Researcher: A glutamate on a helix of Immunity protein 74, from Bacteroidota, sits among the serines of a nanobody binder's CDR2 loop.

The target sequence is: MKVEYSILTPSTMKIIVDNKKEMYIQGEGTTEPKFYADIDSIKNWEPPYEQEPITENEKKEIISSIEKASKKGKIPIIFD

The starting nanobody, numbered sequentially along the chain, is: QVQLVETGGGLVQPGGSLRLSCTASGFTFDLYAMNWVRQAPGKGLEWLSSISSSSFYKLYADSVKGRFTISRDNAKNTLYLQMNSLQPDDTAVYFCAKRKRPGRILEYAYWGQGTQVTVSS

Modelled complex:
Amino acid sequence: MKVEYSILTPSTMKIIVDNKKEMYIQGEGTTEPKFYADIDSIKNWEPPYEQEPITENEKKEIISSIEKASKKGKIPIIFD
Amino acid sequence: QVQLVETGGGLVQPGGSLRLSCTASGFTFDLYAMNWVRQAPGKGLEWLSSISSSSFYKLYADSVKGRFTISRDNAKNTLYLQMNSLQPDDTAVYFCAKRKRPGRILEYAYWGQGTQVTVSS
């Protein structure tokens, strides 16, 4: 699974999986800096994949990949 | 329903050590950052430490940095706090908590019954 992310605004992060499926997650950027991503804000894949479920295992893999990748980006991403 | 159960508290002399455990159920533990907080007699809640979902980030309050170590075992749905160099000021009820972030009015927080830690000579 290839996972990419970008912090679009102080309250929104975009996630792209396998250069194909996209989703948005709500969060809160802080001045420390950190981005706190709200797990419970995860809804659906963006069209055309909105009918496919986002599985618990996919969520676990996405989170682990982003936490690891965020070290290189210097802004810690913490999912809560 | 979400349940968090803290264990491992007790009476210890100054300079001593304790390891607290928190067993979680009722939610997918692996997805969420987890927290330790404490409440000393007659005081409000004090945030101590947080650990990210995959344990990649560990955060500590200045008052416990270097003495306390947070960890988790996602296969066992268990959160840990290793407490070293305990002092009388560490006397409190210790709680593990889910979703303990300031400024989230519409979010609910969960914590357990707590475990008493008493540091006394």
């Amino acid at each position: 699974m290839k996972v990419e992310y970008s912090i679009l605004t102080p309250s929104t992060m975009k996630i792209i999986v396998d250069n194909k499926k996209e989703m948005y997650i709500q969060g809160e950027g802080t001045t420390e800096p950190k981005f706190y991503a709200d797990i419970d804000s995860i809804k659906n894949w963006e069209p055309p994949y909105e009918q496919e479920p986002i599985t618990e295992n996919e969520k676990k893999e996405i989170i682990s990949s982003i936490e690891k990748a965020s070290k290189k980006g210097k802004i810690p991403i913490i999912f809560d | 329903q979400v349940q968090l159960v803290e264990t491992g508290g007790g009476l210890v002399q100054p300079g001593g050590s304790l390891r607290l455990s928190c067993t979680a159920s009722g939610f997918t533990f692996d997805l969420y950052a987890m927290n330790w907080v404490r409440q000393a007699p007659g005081k409000g809640l004090e945030w101590l430490s947080s650990i990210s979902s995959s344990s990649f980030y560990k955060l500590y309050a200045d008052s416990v940095k270097g003495r306390f170590t947070i960890s988790r075992d996602n296969a066992k749905n268990t959160l840990y706090l290793q407490m070293n160099s305990l002092q009388p000021d560490d006397t409190a009820v210790y709680f593990c908590a889910k979703r303990k972030r300031p400024g989230r009015i519409l979010e609910y927080a969960y914590w357990g019954q707590g475990t008493q830690v008493t540091v006394s000579s």

Modeller: That is target Glu67. The structures and binding changes here are computed, and none is confirmed by measurement.

Researcher: Does the binder variant with Leu31Trp and Tyr32Asn outperform the starting sequence?

Modeller: No, it is predicted to underperform badly. In CDR1, Leu31 nestles against target Ile39, Lys59, Lys60 and Ile63, while Tyr32 hydrogen-bonds to target Asp40. The variant has no reliable placement, so crowding or lost aromatic contact is only a guess.

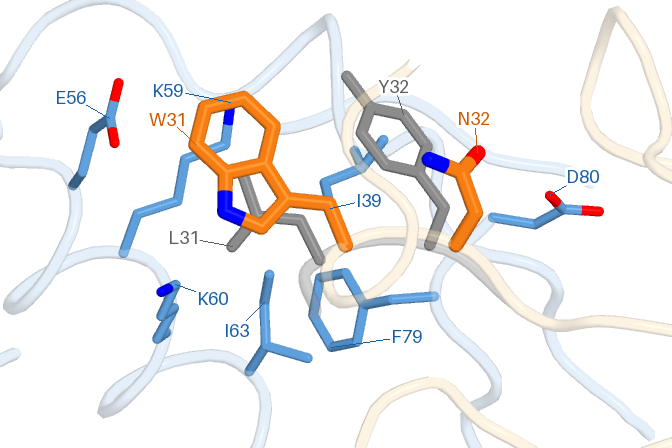
Leu31Trp and Tyr32Asn are shown with old side chains gray, new ones orange, and target residues, including Ile39 and Lys60, blue. These views use one predicted model apiece and draw its polar contacts as dashes; only those that persist from model to model count as bonds in the text.

Researcher: Is Ser53Gly with Phe56Asp worth pursuing?

Modeller: No, predicted binding is much worse. In CDR2, Ser53 hydrogen-bonds to target Glu67 and Phe79, and Phe56 lies across target Glu67, Lys68 and Lys71. The new contacts are uncertain, but glycine may loosen the loop and aspartate may repel the glutamate.

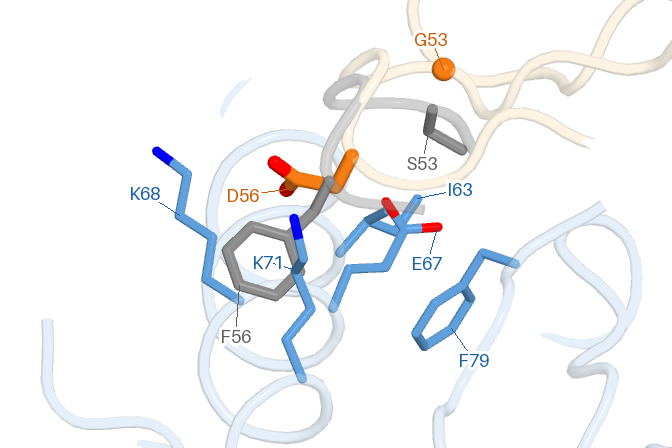
Ser53Gly and Phe56Asp appear with target Glu67, Lys71 and Phe79.

Researcher: Do Leu31Val and Ser53Gly strengthen or weaken binding?

Modeller: They are predicted to weaken it greatly. The shorter Val31 misses target Lys59, and Gly53 loses the serine's hydrogen bonds. A new bond from binder Ser54 to target Glu67 apparently cannot compensate.

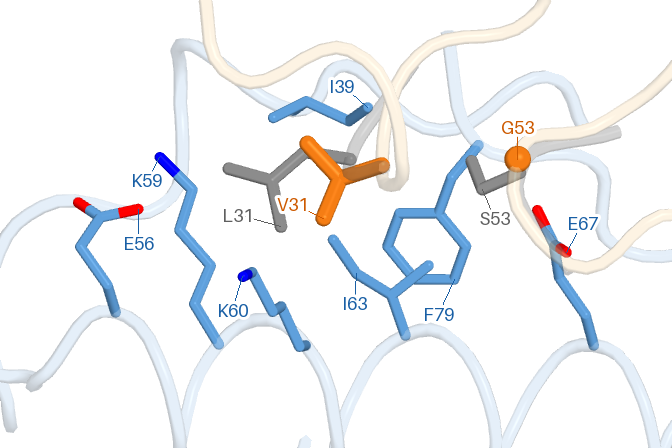
Leu31Val and Ser53Gly appear with target Lys59, Glu67 and Phe79.

Researcher: Does Leu31Asn with Ser54Arg hurt binding?

Modeller: Yes, severely, in the prediction. No dependable arrangement emerges. Asparagine may be too polar for leucine's partly hydrophobic patch, and arginine may fit poorly where Ser54 meets target Ser64.

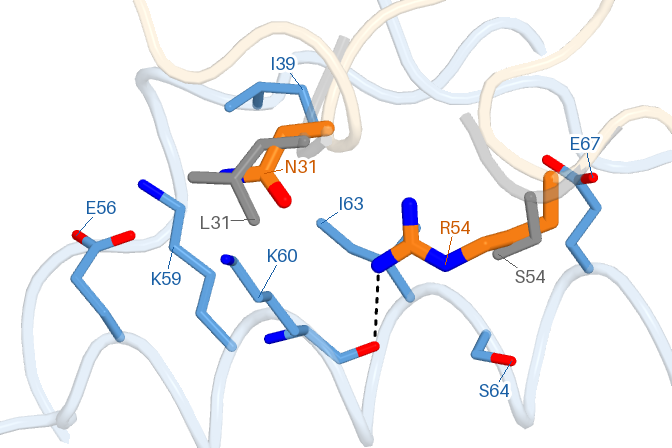
Leu31Asn and Ser54Arg appear with target Ile39, Ile63 and Ser64.

Researcher: Does combining Leu31Val, Ser52Asn, Ser55Tyr and Arg104Tyr beat the parent sequence?

Modeller: No, it is predicted to fall far short. Ser52 hydrogen-bonds to target Glu67, which binder Ser55 only grazes, and Arg104 in CDR3 brushes target Glu28. Without a trustworthy structure for the variant, the cause stays open.

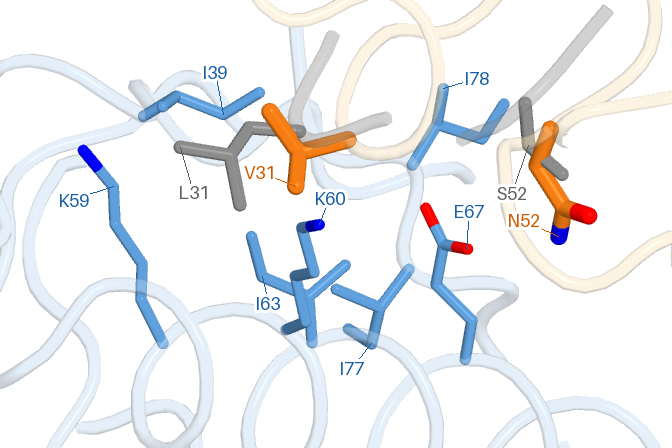
Leu31Val and Ser52Asn appear with target Ile39 and Glu67.

Researcher: Is a variant with Leu31Ile, Tyr32His, Ser53Gly and Tyr57Phe worth pursuing?

Modeller: No, it is expected to bind worse. Ile31 keeps leucine's contacts, but His32 loses target Asp40 and Asp80, and Gly53 again sheds its hydrogen bonds. In CDR2, Phe57 still rests on target Pro76 and Ile78 but lacks tyrosine's bonds to target Ser70 and Lys71. These effects cannot be separated.

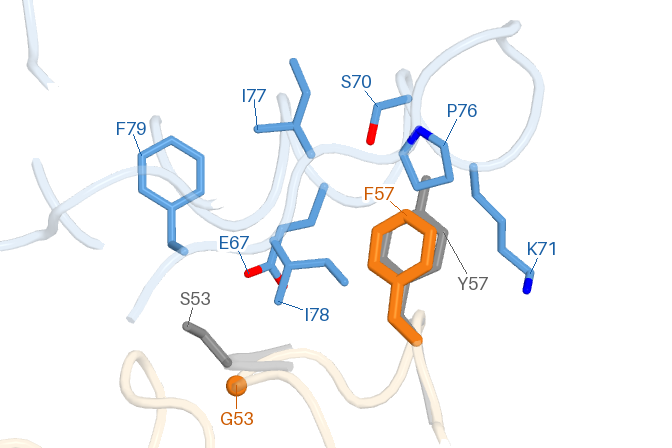
Tyr57Phe and Ser53Gly appear with target Glu67, Ser70 and Pro76.

Researcher: Which way do Ser54Asn and Arg99Glu move binding?

Modeller: They are predicted to weaken it sharply. Ser54 sits against target Ser64, and Arg99 in CDR3 lightly touches target Asp80. The variant's position is unresolved, though reversing a charge beside that aspartate could cause repulsion.

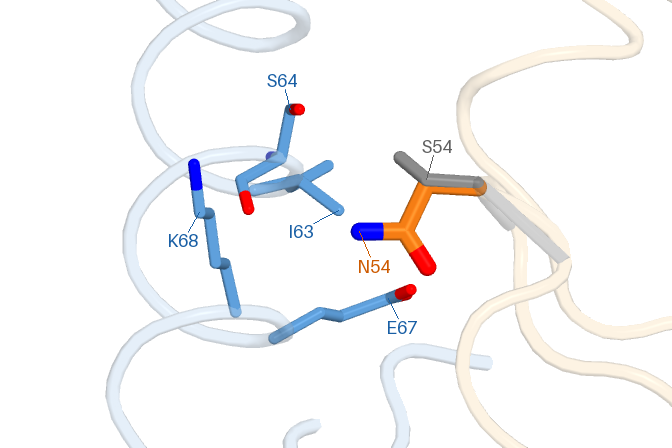
Ser54Asn is overlaid on the parent sequence's pose near target Ser64 and Glu67.

Researcher: Do Ala33Leu and Phe56Ile hurt binding?

Modeller: No, they are predicted to help, and this variant becomes the parent sequence. In CDR1, Leu33 exchanges alanine's backbone hydrogen bond with target Phe79 for packing against target Asp80. Ile56 keeps phenylalanine's partners, and binder Ser54 gains a bond to target Glu67 as binder Ser53 loses one. Better shape matching is plausible, but neither replacement earns the credit alone.

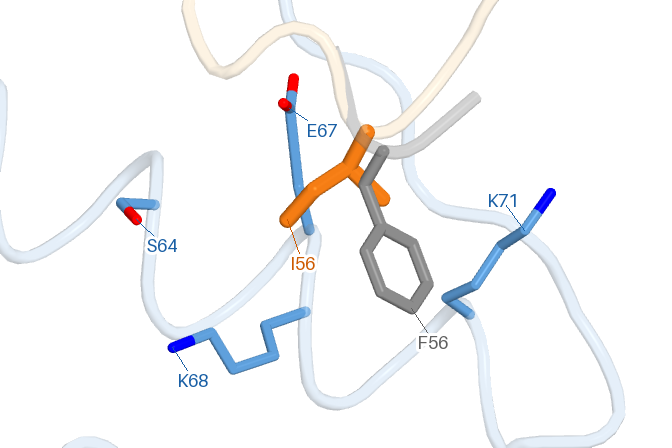
Phe56Ile appears with target Glu67, Lys68 and Lys71.

Researcher: Does combining Tyr32Met, Leu33Tyr, Ser53Arg and Pro102Asn outperform this parent sequence?

Modeller: No, modelled binding is far poorer. Methionine cannot reproduce Tyr32's hydroxyl bond to target Asp40, and asparagine removes the CDR3 proline that leans on target Asp38 and Asp80. The larger Tyr33 and Arg53 might also crowd the interface, but the geometry is too uncertain to tell.

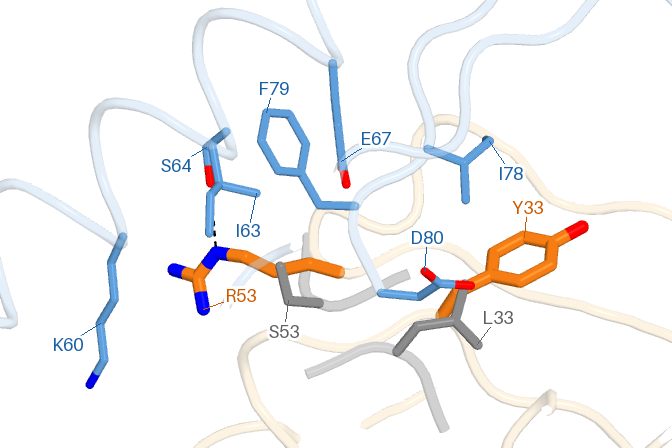
Leu33Tyr and Ser53Arg appear with target Ile63, Glu67 and Asp80.

Researcher: Is Ser54Thr with Lys58Ile worth pursuing?

Modeller: Yes, it is predicted to bind better, so both CDR2 replacements carry forward. Thr54, like serine, touches target Ser64 and hydrogen-bonds to target Glu67, while binder position 58 has no lasting contact before or after. The contacts do not explain the gain, though beta-branched side chains might steady the loop.

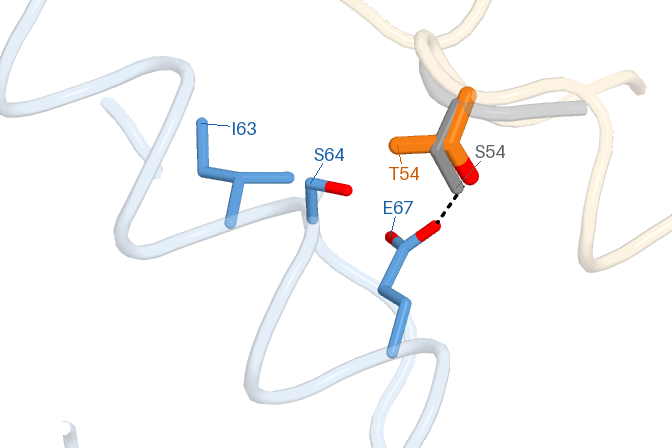
Ser54Thr appears with target Ile63, Ser64 and Glu67.

Researcher: Do Leu31Tyr and Tyr32Asn strengthen or weaken binding?

Modeller: They are predicted to weaken it greatly. Tyr31 reaches further than leucine and hydrogen-bonds to target Glu56, but Asn32 loses target Asp40 and only skims target Ile39. The added contacts seemingly cannot make up for Tyr32's ring and hydroxyl.

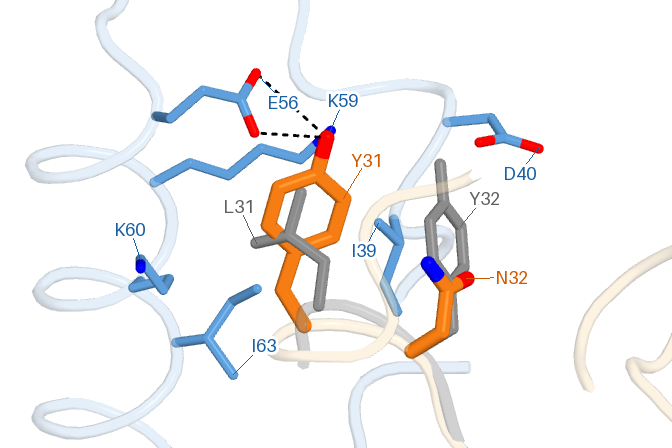
Leu31Tyr and Tyr32Asn appear with target Ile39, Asp40 and Glu56.

Researcher: Does Ser53Gly with Leu59Val hurt binding?

Modeller: Yes, the computed loss is large. Both CDR2 positions go from glancing contact to nothing persistent, and binder Tyr57 loses its hydrogen bonds to target Ser70 and Lys71. This suggests an indirect effect on loop shape.

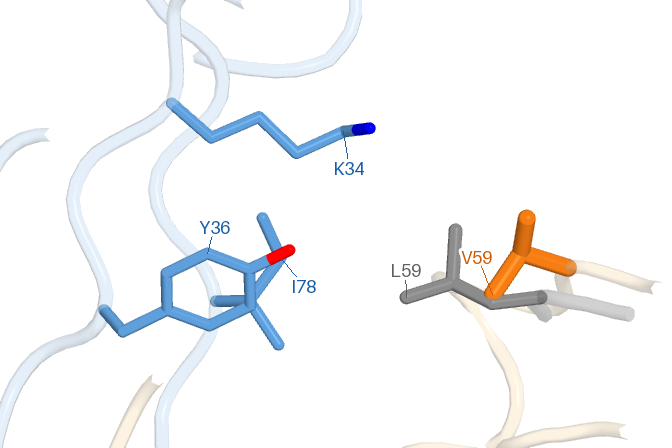
Leu59Val appears with target Lys34, Tyr36 and Ile78.

Researcher: Does a variant with Thr28Met, Leu31Trp, Tyr32Val and Thr54Trp outperform the parent sequence?

Modeller: No, it is predicted to do much worse. Both tryptophans contact more of the target helix, including its Ile63. However, Met28 in CDR1 loses the hydrogen bond to target Glu56, Val32 loses that to target Asp40, and Trp54 bonds to target Glu67 only through its backbone. Bulk seems a poor substitute for these hydroxyls.

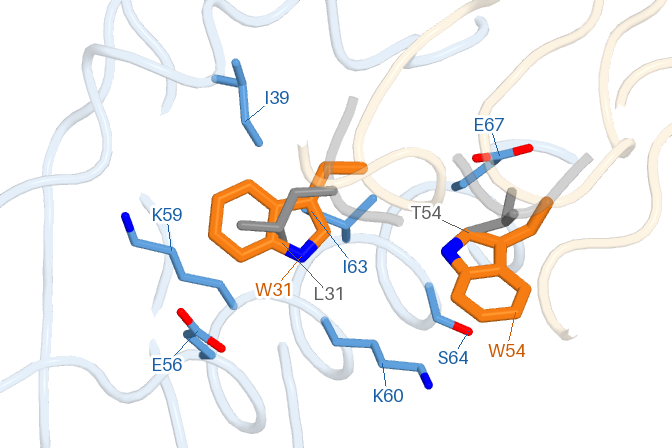
Leu31Trp and Thr54Trp appear with target Glu56, Ile63 and Glu67.

Researcher: Is Ile56Thr with Tyr57Phe worth pursuing?

Modeller: No, it is expected to bind worse. Thr56 gains a backbone bond to target Lys71 but no longer reaches target Lys68. Phe57 retains tyrosine's packing without its hydrogen bonds. Either loss could contribute.

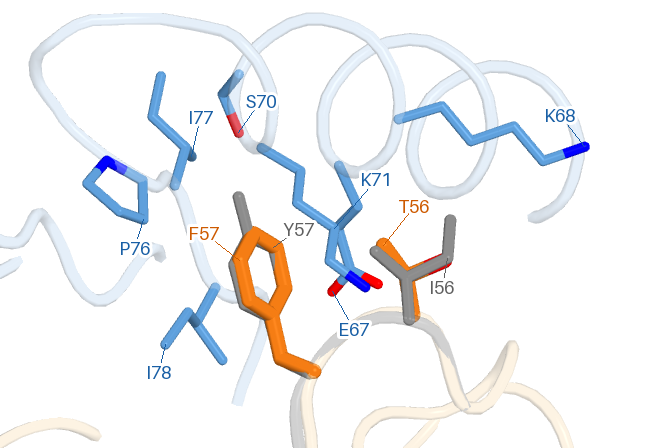
Ile56Thr and Tyr57Phe appear with target Lys68, Ser70 and Lys71.

Researcher: Do Ser52Thr, Tyr57Phe, Ile105Pro and Glu107Asp strengthen or weaken binding?

Modeller: They are predicted to strengthen it, and all join the parent sequence. Thr52 keeps the hydrogen bond to target Glu67 and adds packing there. Phe57 still covers target Pro76 and Ile78, so tyrosine's bonds appear dispensable in this setting. Binder positions 105 and 107 make no steady contact, but may reshape CDR3, where Gly103 gains a backbone bond to target Asp80.

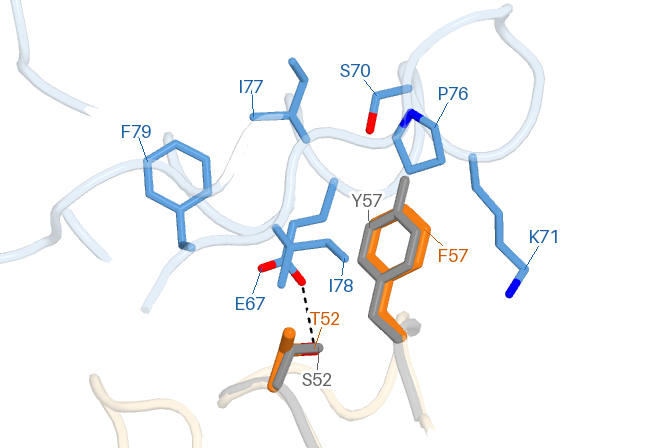
Ser52Thr and Tyr57Phe appear with target Glu67, Pro76 and Ile78.

Researcher: Do Thr52Asn and Ile56Asn hurt binding?

Modeller: Yes, predicted binding drops steeply. Asn52 still hydrogen-bonds to target Glu67 but loses threonine's packing, while Asn56 leaves target Lys68 and scarcely meets target Glu67 or Lys71. Although charged, these long side chains offer hydrocarbon stems, which probably suit a nonpolar partner.

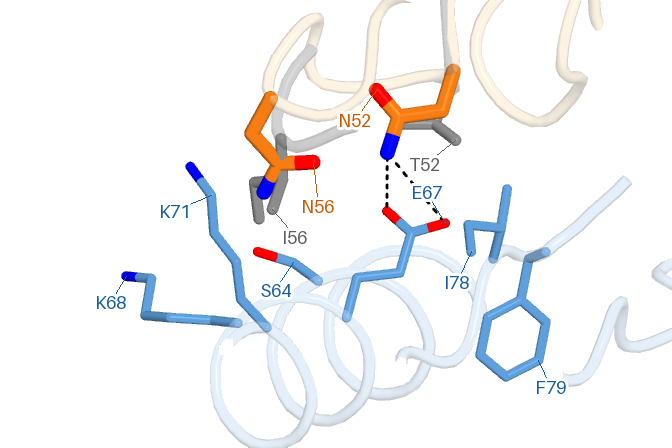
Thr52Asn and Ile56Asn appear with target Glu67, Lys68 and Lys71.

Researcher: Does Ser55Glu with Lys100Asn outperform the parent sequence?

Modeller: No, predicted performance is on par, and the parent sequence stays. Neither position 55 in CDR2 nor 100 in CDR3 holds the target before or after, which may explain why the charge changes are tolerated.

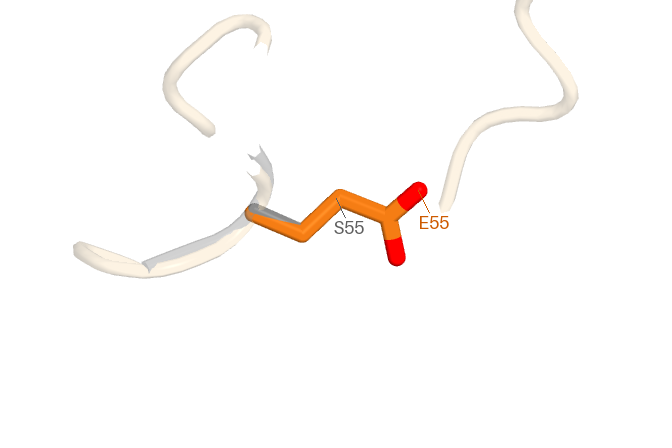
Ser55Glu appears with no target residue close enough to draw.

Researcher: Is Ile56Leu with Phe57Met worth pursuing?

Modeller: No, modelled binding is worse. Leu56 keeps the backbone bond to target Lys71 but stops packing against it, while Met57 reaches the same partners as phenylalanine. Both remain hydrophobic, so branching and ring rigidity may matter too.

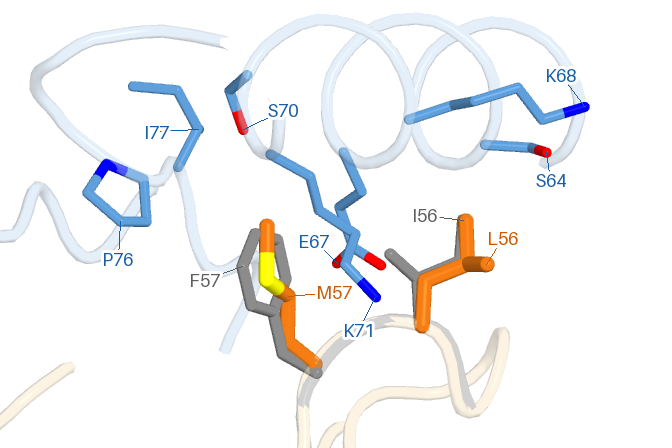
Ile56Leu and Phe57Met appear with target Lys68, Lys71 and Pro76.

Researcher: Which way do Thr52Ser, Ile56Val, Phe57Tyr and Arg99Gly move binding?

Modeller: They are predicted to weaken it. Tyr57 regains its hydrogen bonds, but Ser52 loses packing against target Glu67 and Val56 falls short of target Lys68. Gly99 also removes the salt bridge that arginine now makes with target Asp80. Together, the losses appear to outweigh the gains.

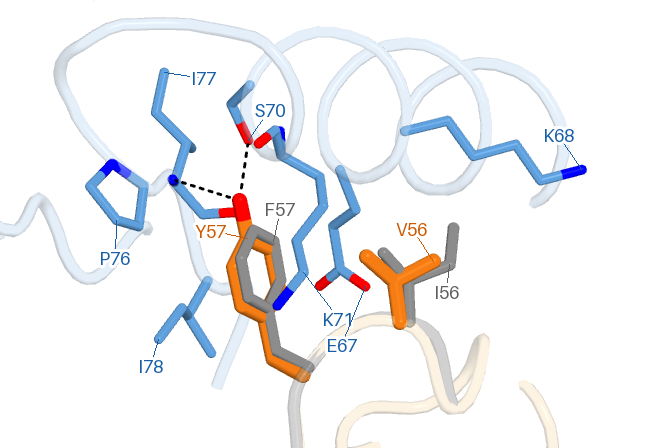
Ile56Val and Phe57Tyr appear with target Lys68, Ser70 and Lys71.

Researcher: Which design comes out best overall?

Modeller: The one carrying Ala33Leu, Ser52Thr, Ser54Thr, Phe56Ile, Tyr57Phe, Lys58Ile, Ile105Pro and Glu107Asp. It is predicted to bind far better than the start, with a confidently modelled interface.

Its sequence is: QVQLVETGGGLVQPGGSLRLSCTASGFTFDLYLMNWVRQAPGKGLEWLSSITSTSIFILYADSVKGRFTISRDNAKNTLYLQMNSLQPDDTAVYFCAKRKRPGRPLDYAYWGQGTQVTVSS

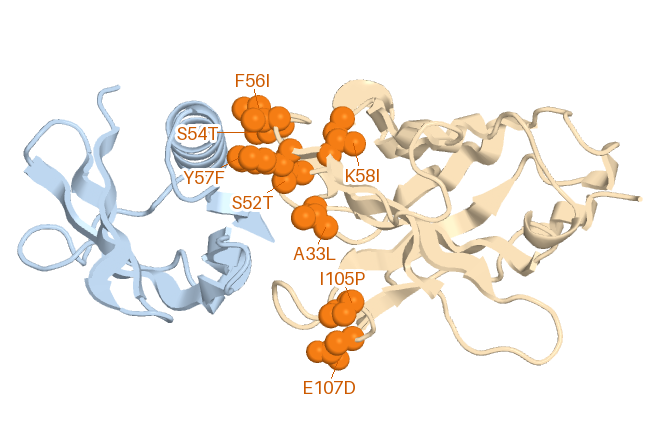
The final complex shows the target pale blue, the binder pale orange, and side chains that differ from the start as orange spheres.

Researcher: What does this target want from a binder?

Modeller: In CDR2, the predictions favor small hydroxyl side chains, Thr52 and Thr54, bonding to target Glu67. Beside them they favor shaped hydrophobic groups: branched Ile56 across target Glu67, Lys68 and Lys71, and an aromatic ring at binder position 57 over target Pro76 and Ile78.

In CDR1, they favor Leu31 against target Lys59 and Lys60, Tyr32 spanning target Ile39 and Asp40, and Leu33 against target Asp80. Binder Thr28 adds a hydrogen bond to target Glu56, while binder Asp30, Arg99 and Arg104 form salt bridges with target Lys60, Asp80 and Glu28, respectively.

Because replacements come in groups, lessons about single positions are inferences. With that caution, the predictions favor a binder that avoids glycine at 53, polar or shorter side chains at 56, and replacement of Leu31, Tyr32 or Arg99, even when a bulkier residue touches more of the target.